Client: What chemical problem does this site on parsley pathogenesis-related protein 2 pose for a 64-residue minibinder?

The target sequence is MGAVTTDVEVASSVPAQTIYKGFLLDMDNIIPKVLPQAIKSIEIISGDGGAGTIKKVTLGEVSQFTVVKQRIDEIDAEALKYSYSIIEGDLLLGIIESITSKFTVVPTDGGCIVKNTTIYTPIGDAVIPEENVKEATEQSGMVFKAIEAYLLANPGAY

The starting binder is SREELIERLERFAEAVMEDAKRFAEEVRENGEDDEEESIFFIAFFSFYTILKTLFVLIRLLRNQ

The two are predicted to dock like this:
């Protein structure tokens, strides 16, 4: 039992249904346009877009990683839940069996809260120290805050 | 090699950060309407979660 879990939450002023539809319907188009050096394309290679669908994610050339396969695990529109797993690819390094992302969108009076749980499942008896995952979460959060501060520092930005 | 994989993951993380910075500059320069607000959120939430995963993988390799 070596799986390790992370959680992040971010509040949004956008209504919950709009965000949920964006994750479900629009993310495949948004990601390559916004992060073109990192993610080159996302395309369905099996299934119809529902649970069980397999997507081929082609990674950007700078990293020399190539392709991962992503499987849609759950779509629950009543609960505003959406989840998928990276199940194959050189990005798994031969030591991670899967990386699962679970999104839940929770309506609030001012918009919503988006919750993400990410589960890293190692192959065999490999160990993922929880402190390393905590540190990675803190590091990514600091980068996110730096970008937010950059946007707020310009009067013409929001 | 492990060191080679770490360098590749670091380049991947750098690419994500450069893409996110470019997107943030586009938002700042052009502004954002209501329809773009959800795109902005999804983009930055995705940036956040992708970068976290890359940092997890880097730390995992350093402890191997």
């Amino acid at each position: 039992m070596g799986a390790v879990t992370t959680d992040v939450e971010v509040a949004s002023s956008v209504p919950a249904q709009t965000i949920y539809k964006g994750f479900l319907l629009d993310m495949d188009n948004i990601i390559p346009k916004v992060l073109p050096q990192a993610i080159k394309s996302i395309e369905i290679i099996s299934g119809d877009g529902g649970a069980g669908t397999i997507k081929k994610v082609t990674l950007g050339e700078v990293s020399q990683f190539t392709v991962v396969k992503q499987r849609i695990d759950e779509i629950d529109a009543e609960a505003l839940k959406y989840s998928y797993s990276i199940i194959e690819g050189d990005l798994l390094l031969g030591i991670i069996e899967s990386i699962t992302s679970k999104f839940t969108v929770v309506p609030t009076d001012g918009g919503c809260i988006v919750k993400n749980t990410t589960i890293y499942t190692p192959i065999g008896d490999a160990v993922i120290p929880e402190e390393n995952v905590k540190e990675a979460t803190e590091q990514s959060g600091m980068v996110f805050k730096a970008i937010e501060a950059y946007l707020l520092a310009n009067p013409g930005a929001y | 090699s492990r060191e080679e994989l770490i360098e590749r993951l670091e380049r991947f993380a750098e690419a994500v950060m450069e893409d996110a910075k470019r997107f943030a500059e586009e938002v700042r320069e052009n502004g954002e309407d209501d329809e773009e607000e959800s795109i902005f959120f999804i983009a930055f939430f995705s940036f956040y979660t992708i970068l976290k995963t890359l940092f997890v993988l880097i730390r995992l390799l350093r402890n191997q």

Consultant: The binder has to cover a broad hydrophobic surface, formed by helices, strands and loops, while accommodating the polar groups scattered across it. Burying a polar group generally costs energy unless it finds a partner. The binder uses two helices: the first lies along target loops and helices, and the second also reaches the strands. All the complexes we discuss are models, so every binding outcome is a prediction rather than a measurement. Each trial edits the best design so far, the incumbent.

Client: What happens with F12L in the first helix and T53I in the second?

Consultant: Predicted binding is about the same, so the starting design stays. Leu12 keeps target Ala38 and Ser63 but no longer reaches Leu59 and Leu91. Ile53 lacks the hydroxyl that hydrogen-bonds to target Tyr120, and meets Ile99 instead.

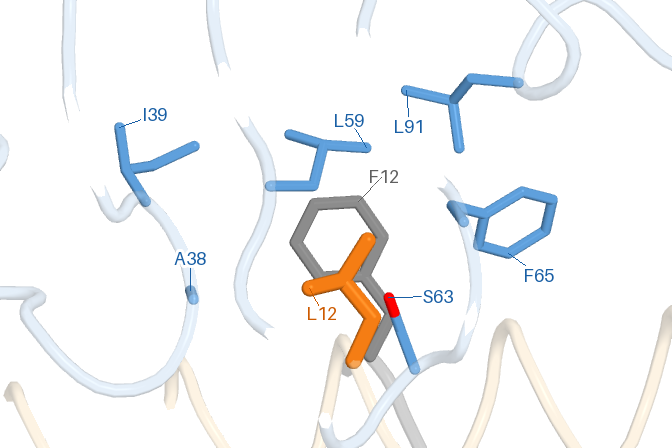
F12L near target Ala38, Leu59, Ser63 and Leu91, with the old side chain gray, the new one orange and target residues blue. In every panel, a dashed line is a polar contact in that particular model; the text goes by what most predictions agree on, which may be fewer bonds.

Client: And A20V, in the first helix?

Consultant: It scores level with the incumbent and is dropped. Ala20 only grazes target Leu35 and Ile147, whereas the larger valine rests against Ile147. There seems to be room for the extra carbons, but little reward.

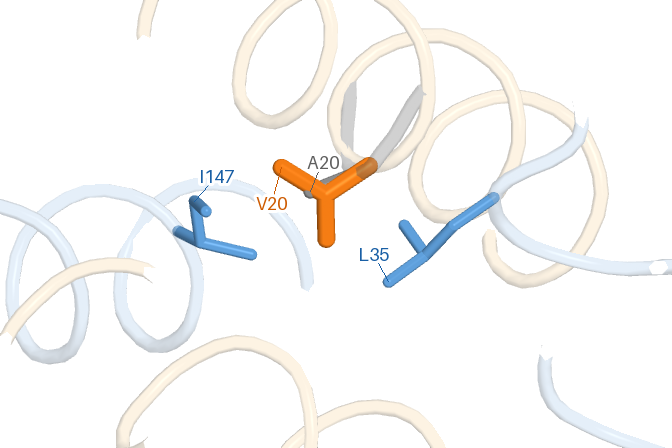
A20V beside target Leu35 and Ile147.

Client: How about E32A in the connecting loop, with F44S and L51N in the second helix?

Consultant: The score hardly moves, and none is kept. Binder residue 32 shifts from target Tyr158 to Ala157, and residue 44 from Ile147 to Phe144. Asn51 largely gives up the leucine's contact with target Ser140 and Val143. The contacts don't explain why losing two hydrophobic side chains costs so little.

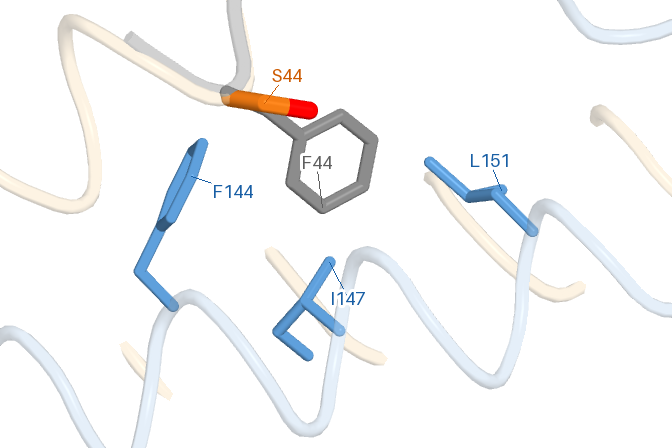
F44S among target Phe144, Ile147 and Leu151.

Client: What does E32I do alone?

Consultant: It ties with the incumbent, which stays. Isoleucine lies against target Tyr158 just as glutamate does, suggesting that this loop contact has no particular need for a charge.

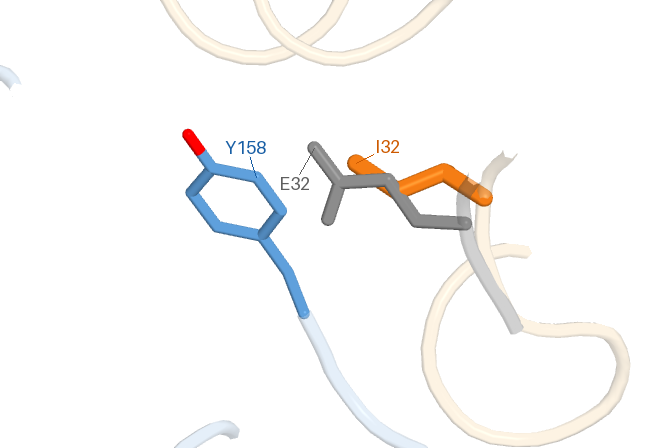
E32I next to target Tyr158.

Client: What about S38R and F55Q, toward opposite ends of the second helix?

Consultant: Predicted binding is weaker, and both are discarded. Ser38 makes little contact, while Arg38 reaches target Thr18 and forms a salt bridge with Asp26. Gln55 gains a hydrogen bond to target Gln139 but loses the phenylalanine's contact with Ser140. Packing on target Tyr150 also diminishes. Lost hydrophobic coverage may outweigh the new polar bonds, though neither edit is isolated.

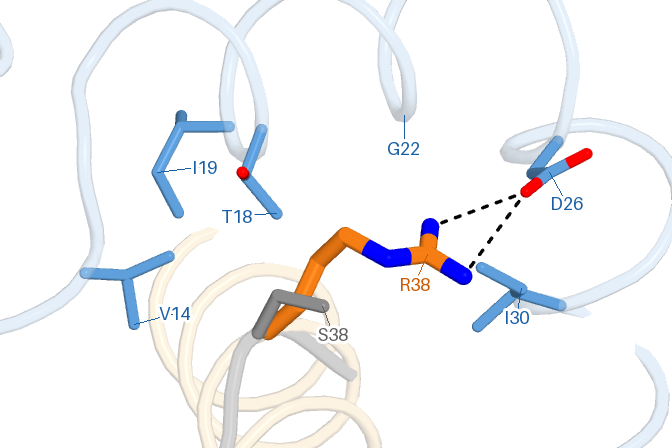
S38R near target Thr18 and Asp26.

Client: And E32A together with T49E, midway along the second helix?

Consultant: This pair scores above the incumbent and replaces it. Ala32 lets go of target Tyr158 and has no steady partner. Where Thr49 simply rests against target Asn116, Glu49 hydrogen-bonds to Thr118 on a strand. The longer side chain plausibly satisfies a polar group amid hydrophobic surroundings. E32A also appears in an earlier tie, which points toward T49E without proving it.

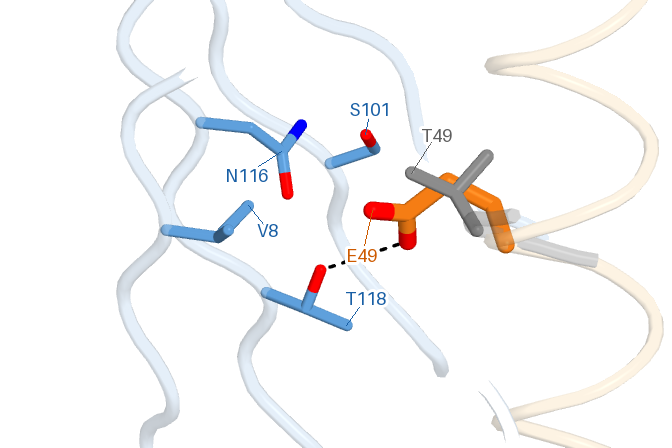
T49E beside target Asn116 and Thr118.

Client: From there, what do R28A and F44W do?

Consultant: They leave predicted binding essentially unchanged and aren't retained. Late in the first helix, Ala28 gives up the arginine's contacts with target Tyr150 and Asn154 and meets Tyr158. Binder Glu25 takes over hydrogen bonding to Tyr150, perhaps compensating. Trp44, despite its size, keeps target Phe144 but loses Ile147 and Leu151.

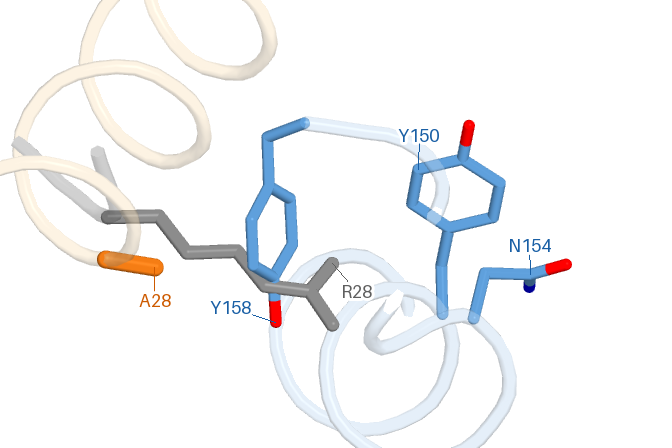
R28A near target Tyr150, Asn154 and Tyr158.

Client: Suppose the edits are A15T and A24M in the first helix, plus G31M in the loop?

Consultant: The result is comparable by the score, so the incumbent stands. Thr15 keeps target Gln37 and adds Val62. Met24 trades target Tyr150 and Leu151 for Phe144 and Ile147, while Met31, like the glycine, finds no lasting partner. Binder Phe41 and Phe45 lose some strand contacts, so the added bulk appears mainly to redistribute packing.

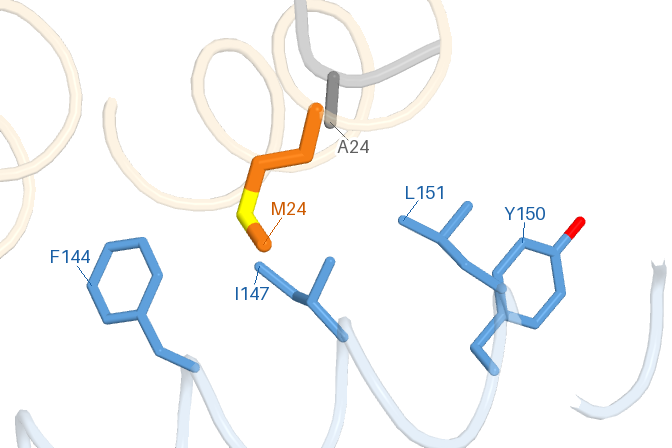
A24M among target Phe144, Ile147, Tyr150 and Leu151.

Client: How do R28Y and S46M fare?

Consultant: They score alongside the incumbent and are left out. Tyr28 exchanges target Tyr150 and Asn154 for Tyr158, and binder Glu25 again bonds to Tyr150. In the second helix, Met46 keeps the serine's contact with target Ile31 and extends to target Phe23 and Met27. A flexible hydrophobic chain apparently fits there.

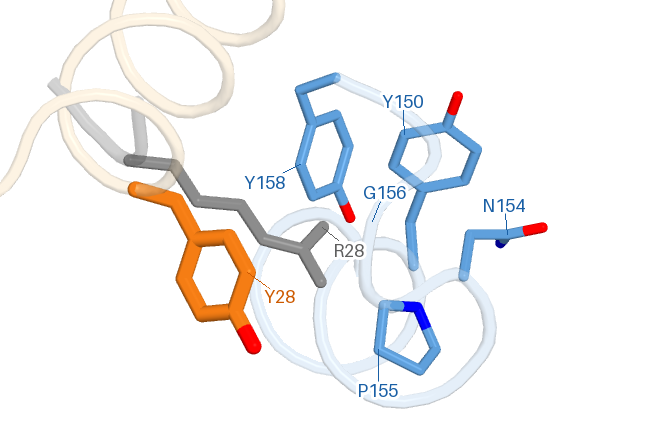
R28Y beside target Tyr150, Asn154 and Tyr158.

Client: What about D34E and E37R, at the start of the second helix?

Consultant: Predicted binding is slightly stronger, and both carry forward. In the incumbent, Asp34 and Glu37 only skim the target. Glu34 now lies against target Pro15 and hydrogen-bonds to Thr18, while Arg37 bonds to target Ser13. Longer polar side chains may span the gap more easily, but the small gain belongs to the pair.

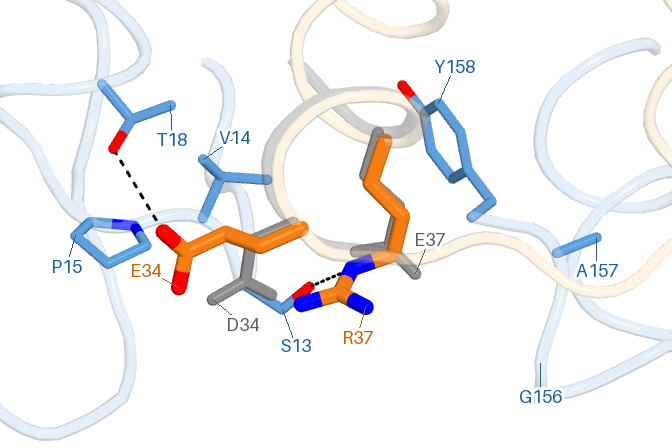
D34E and E37R near target Ser13, Pro15 and Thr18.

Client: And F12L combined with R59L?

Consultant: There is no appreciable change in score, so neither stays. Leu12 touches target Ala38 and Ser63, as the incumbent's phenylalanine does. Near the end of the second helix, Leu59 preserves packing against target Asn132, Glu135 and Ala136 but forfeits the salt bridge to Glu135 and the hydrogen bond to Gln139. Those bonds may be worth little where water competes for them.

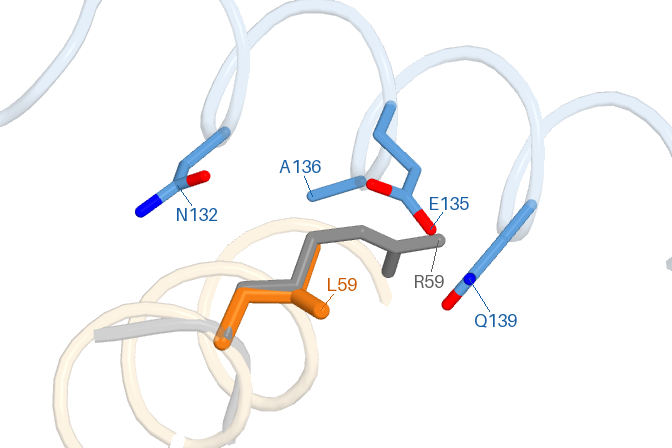
R59L beside target Asn132, Glu135, Ala136 and Gln139.

Client: What does S46W do by itself?

Consultant: It scores below the incumbent and is rejected. Trp46 retains target Ile31 and adds target Ile42, but elsewhere binder Phe41 loses target Phe23, and binder Leu5 loses Phe65. Since methionine is tolerated here in a paired trial, the likely difficulty is that a large, rigid ring disturbs how the binder sits.

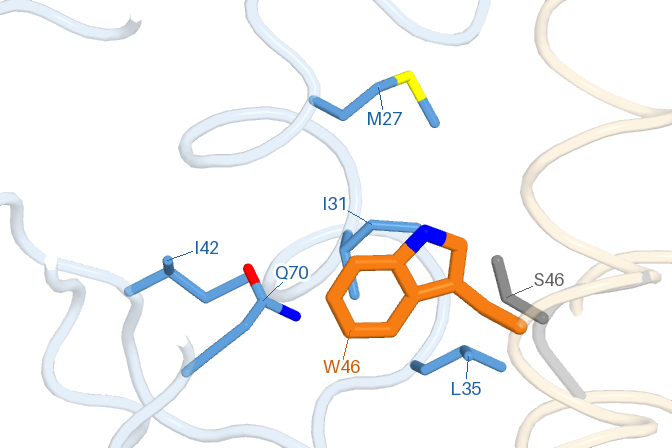
S46W among target Met27, Ile31, Leu35 and Ile42.

Client: And E18N, in the first helix?

Consultant: Predicted binding holds steady, and Glu18 remains. The shorter asparagine loses the hydrogen bond to target Gln37 and scarcely reaches it. That bond seems dispensable, possibly because binder Asp19 also engages Gln37.

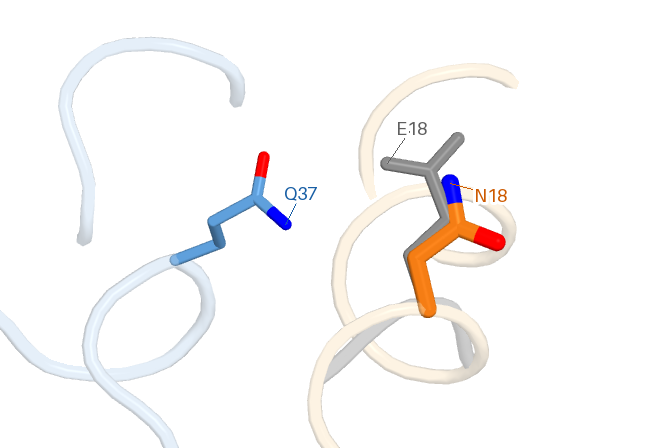
E18N next to target Gln37.

Client: What comes of A15V, S38R and I39E together?

Consultant: That design is inferior by the score and is set aside. Val15 still touches target Gln37 and Val62, but its backbone hydrogen bond to Gln37 disappears. Arg38 swaps the serine's bond to the target Thr18 backbone for packing and a salt bridge with Asp26. Glu39 keeps target Ile30 and pairs with Lys33. The first helix also loses some contacts with target Tyr150 and Leu151. New salt bridges evidently don't guarantee a gain, though no single edit can be blamed.

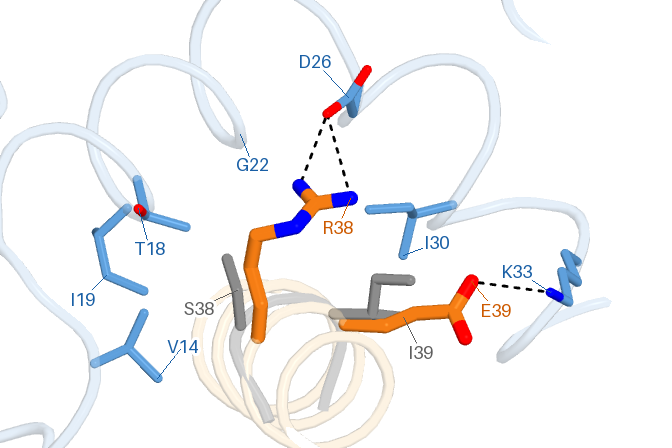
S38R and I39E near target Thr18, Asp26, Ile30 and Lys33.

Client: How about M17R in the first helix, with F47A and Y48R in the second?

Consultant: Predicted binding is stronger, and all three enter the incumbent. Arg17 lies against target Val143, as methionine does. Ala47 keeps target Leu35 and exchanges Val143 and Ile147 for Phe144. Arg48 retains target Ser140 and Phe144, loses Gly141, and bonds to Ser140 through its own backbone. Arginine's carbon stem can supply packing, and removing two rings may let the helix settle better, but the separate contributions are unknown.

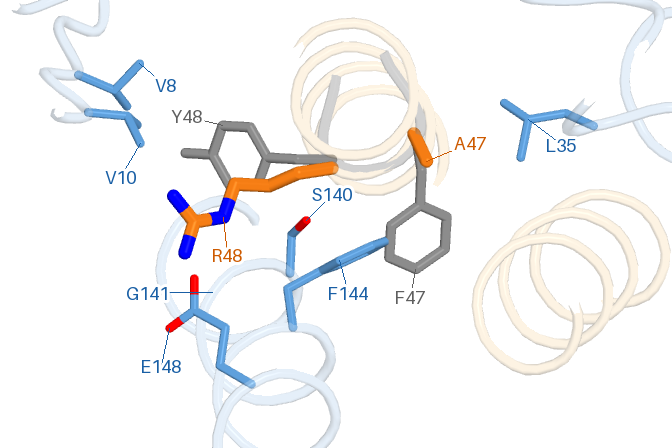
Y48R and F47A among target Leu35, Ser140, Gly141 and Phe144.

Client: What if E34D restores the original aspartate?

Consultant: The two score about equally, so Glu34 stays. Aspartate keeps target Pro15 but loses the hydrogen bond to Thr18. That bond appears to matter little here, hinting that E37R may account for more of the earlier slight gain.

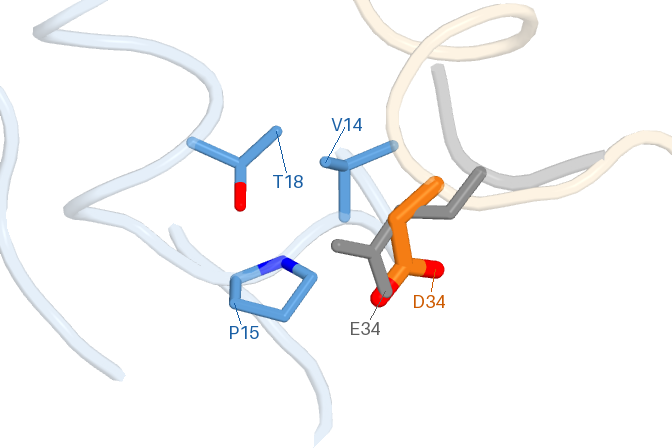
E34D beside target Val14, Pro15 and Thr18.

Client: And F23A, in the binder's first helix?

Consultant: It is superior by the score and becomes the incumbent. Ala23 hardly reaches target Val34, which the phenylalanine covers. However, binder Phe40 now meets Val34, and binder Val27 gains target Leu151. This edit is isolated, so the gain is its own; a reasonable inference is that removing the ring lets neighboring side chains fit better.

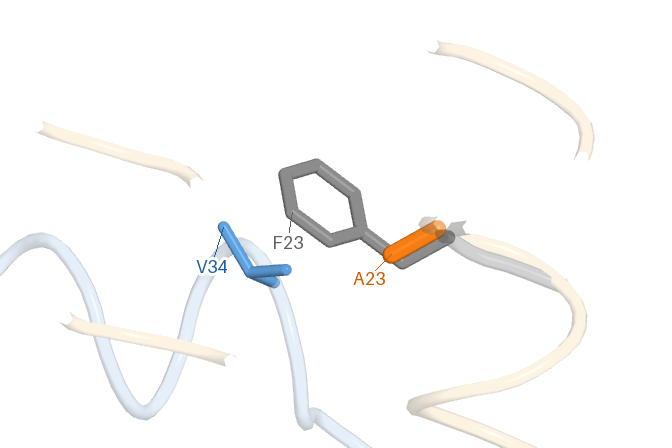
F23A next to target Val34.

Client: What do S38R and I39E do on this incumbent?

Consultant: Predicted binding is much the same, and they aren't adopted. Arg38, replacing a serine with little contact, again pairs with target Asp26. Glu39 keeps target Ile30 and pairs with Lys33. Binder Phe40 leaves target Val34 for Leu151, Ala157 and Tyr158. The earlier loss might reflect A15V, but the surrounding sequence differs too.

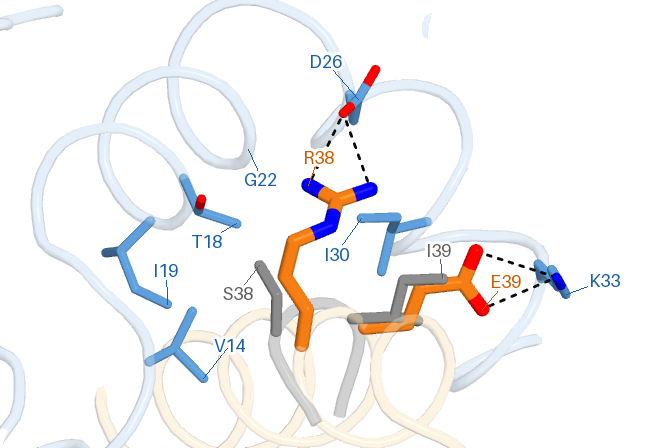
S38R and I39E beside target Asp26, Ile30 and Lys33.

Client: Which design is best overall?

Consultant: The one carrying M17R, F23A, E32A, D34E, E37R, F47A, Y48R and T49E. It scores far above the start, and its interface is modeled with confidence.

Its sequence is SREELIERLERFAEAVREDAKRAAEEVRENGADEEERSIFFIAFFSAREILKTLFVLIRLLRNQ

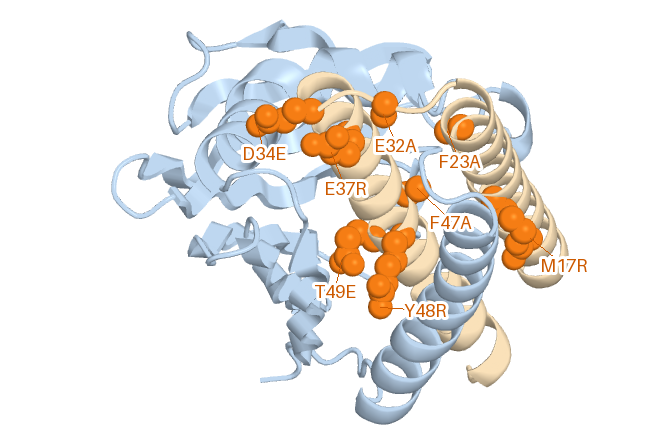
The final complex, with the target pale blue, the binder pale orange and side chains that differ from the start as orange spheres.

Client: So what does this target want from a binder?

Consultant: The predictions favor a largely hydrophobic second helix with well-placed polar groups. Binder Phe41 and Phe45 cover target Val10, Phe23 and Val114, Phe55 lies along the helix bearing target Ala136, and Leu57, Leu60 and Leu61 meet the loop around target Leu93 and Ile96. In the first helix, Arg8 and Asp19 hydrogen-bond to the target backbone. Most of these positions go unedited, so their importance is inferred from contacts.

Among the edited positions, the favored design has glutamate at 49, bonding to target Asn116 and Thr118, small side chains at 23 and 47, and arginines at 17, 37 and 48. Of these, only Ala23 shows its benefit alone. Positions 12, 18, 28, 32 and 44 appear tolerant of the substitutions tried.

The predictions argue against tryptophan at 46 and, less certainly, against giving up Phe55. Salt bridges from 38 and 39 to target Asp26 and Lys33 bring no gain in any combination tried. Overall, they favor leaving the helices room to settle over adding hydrophobic bulk.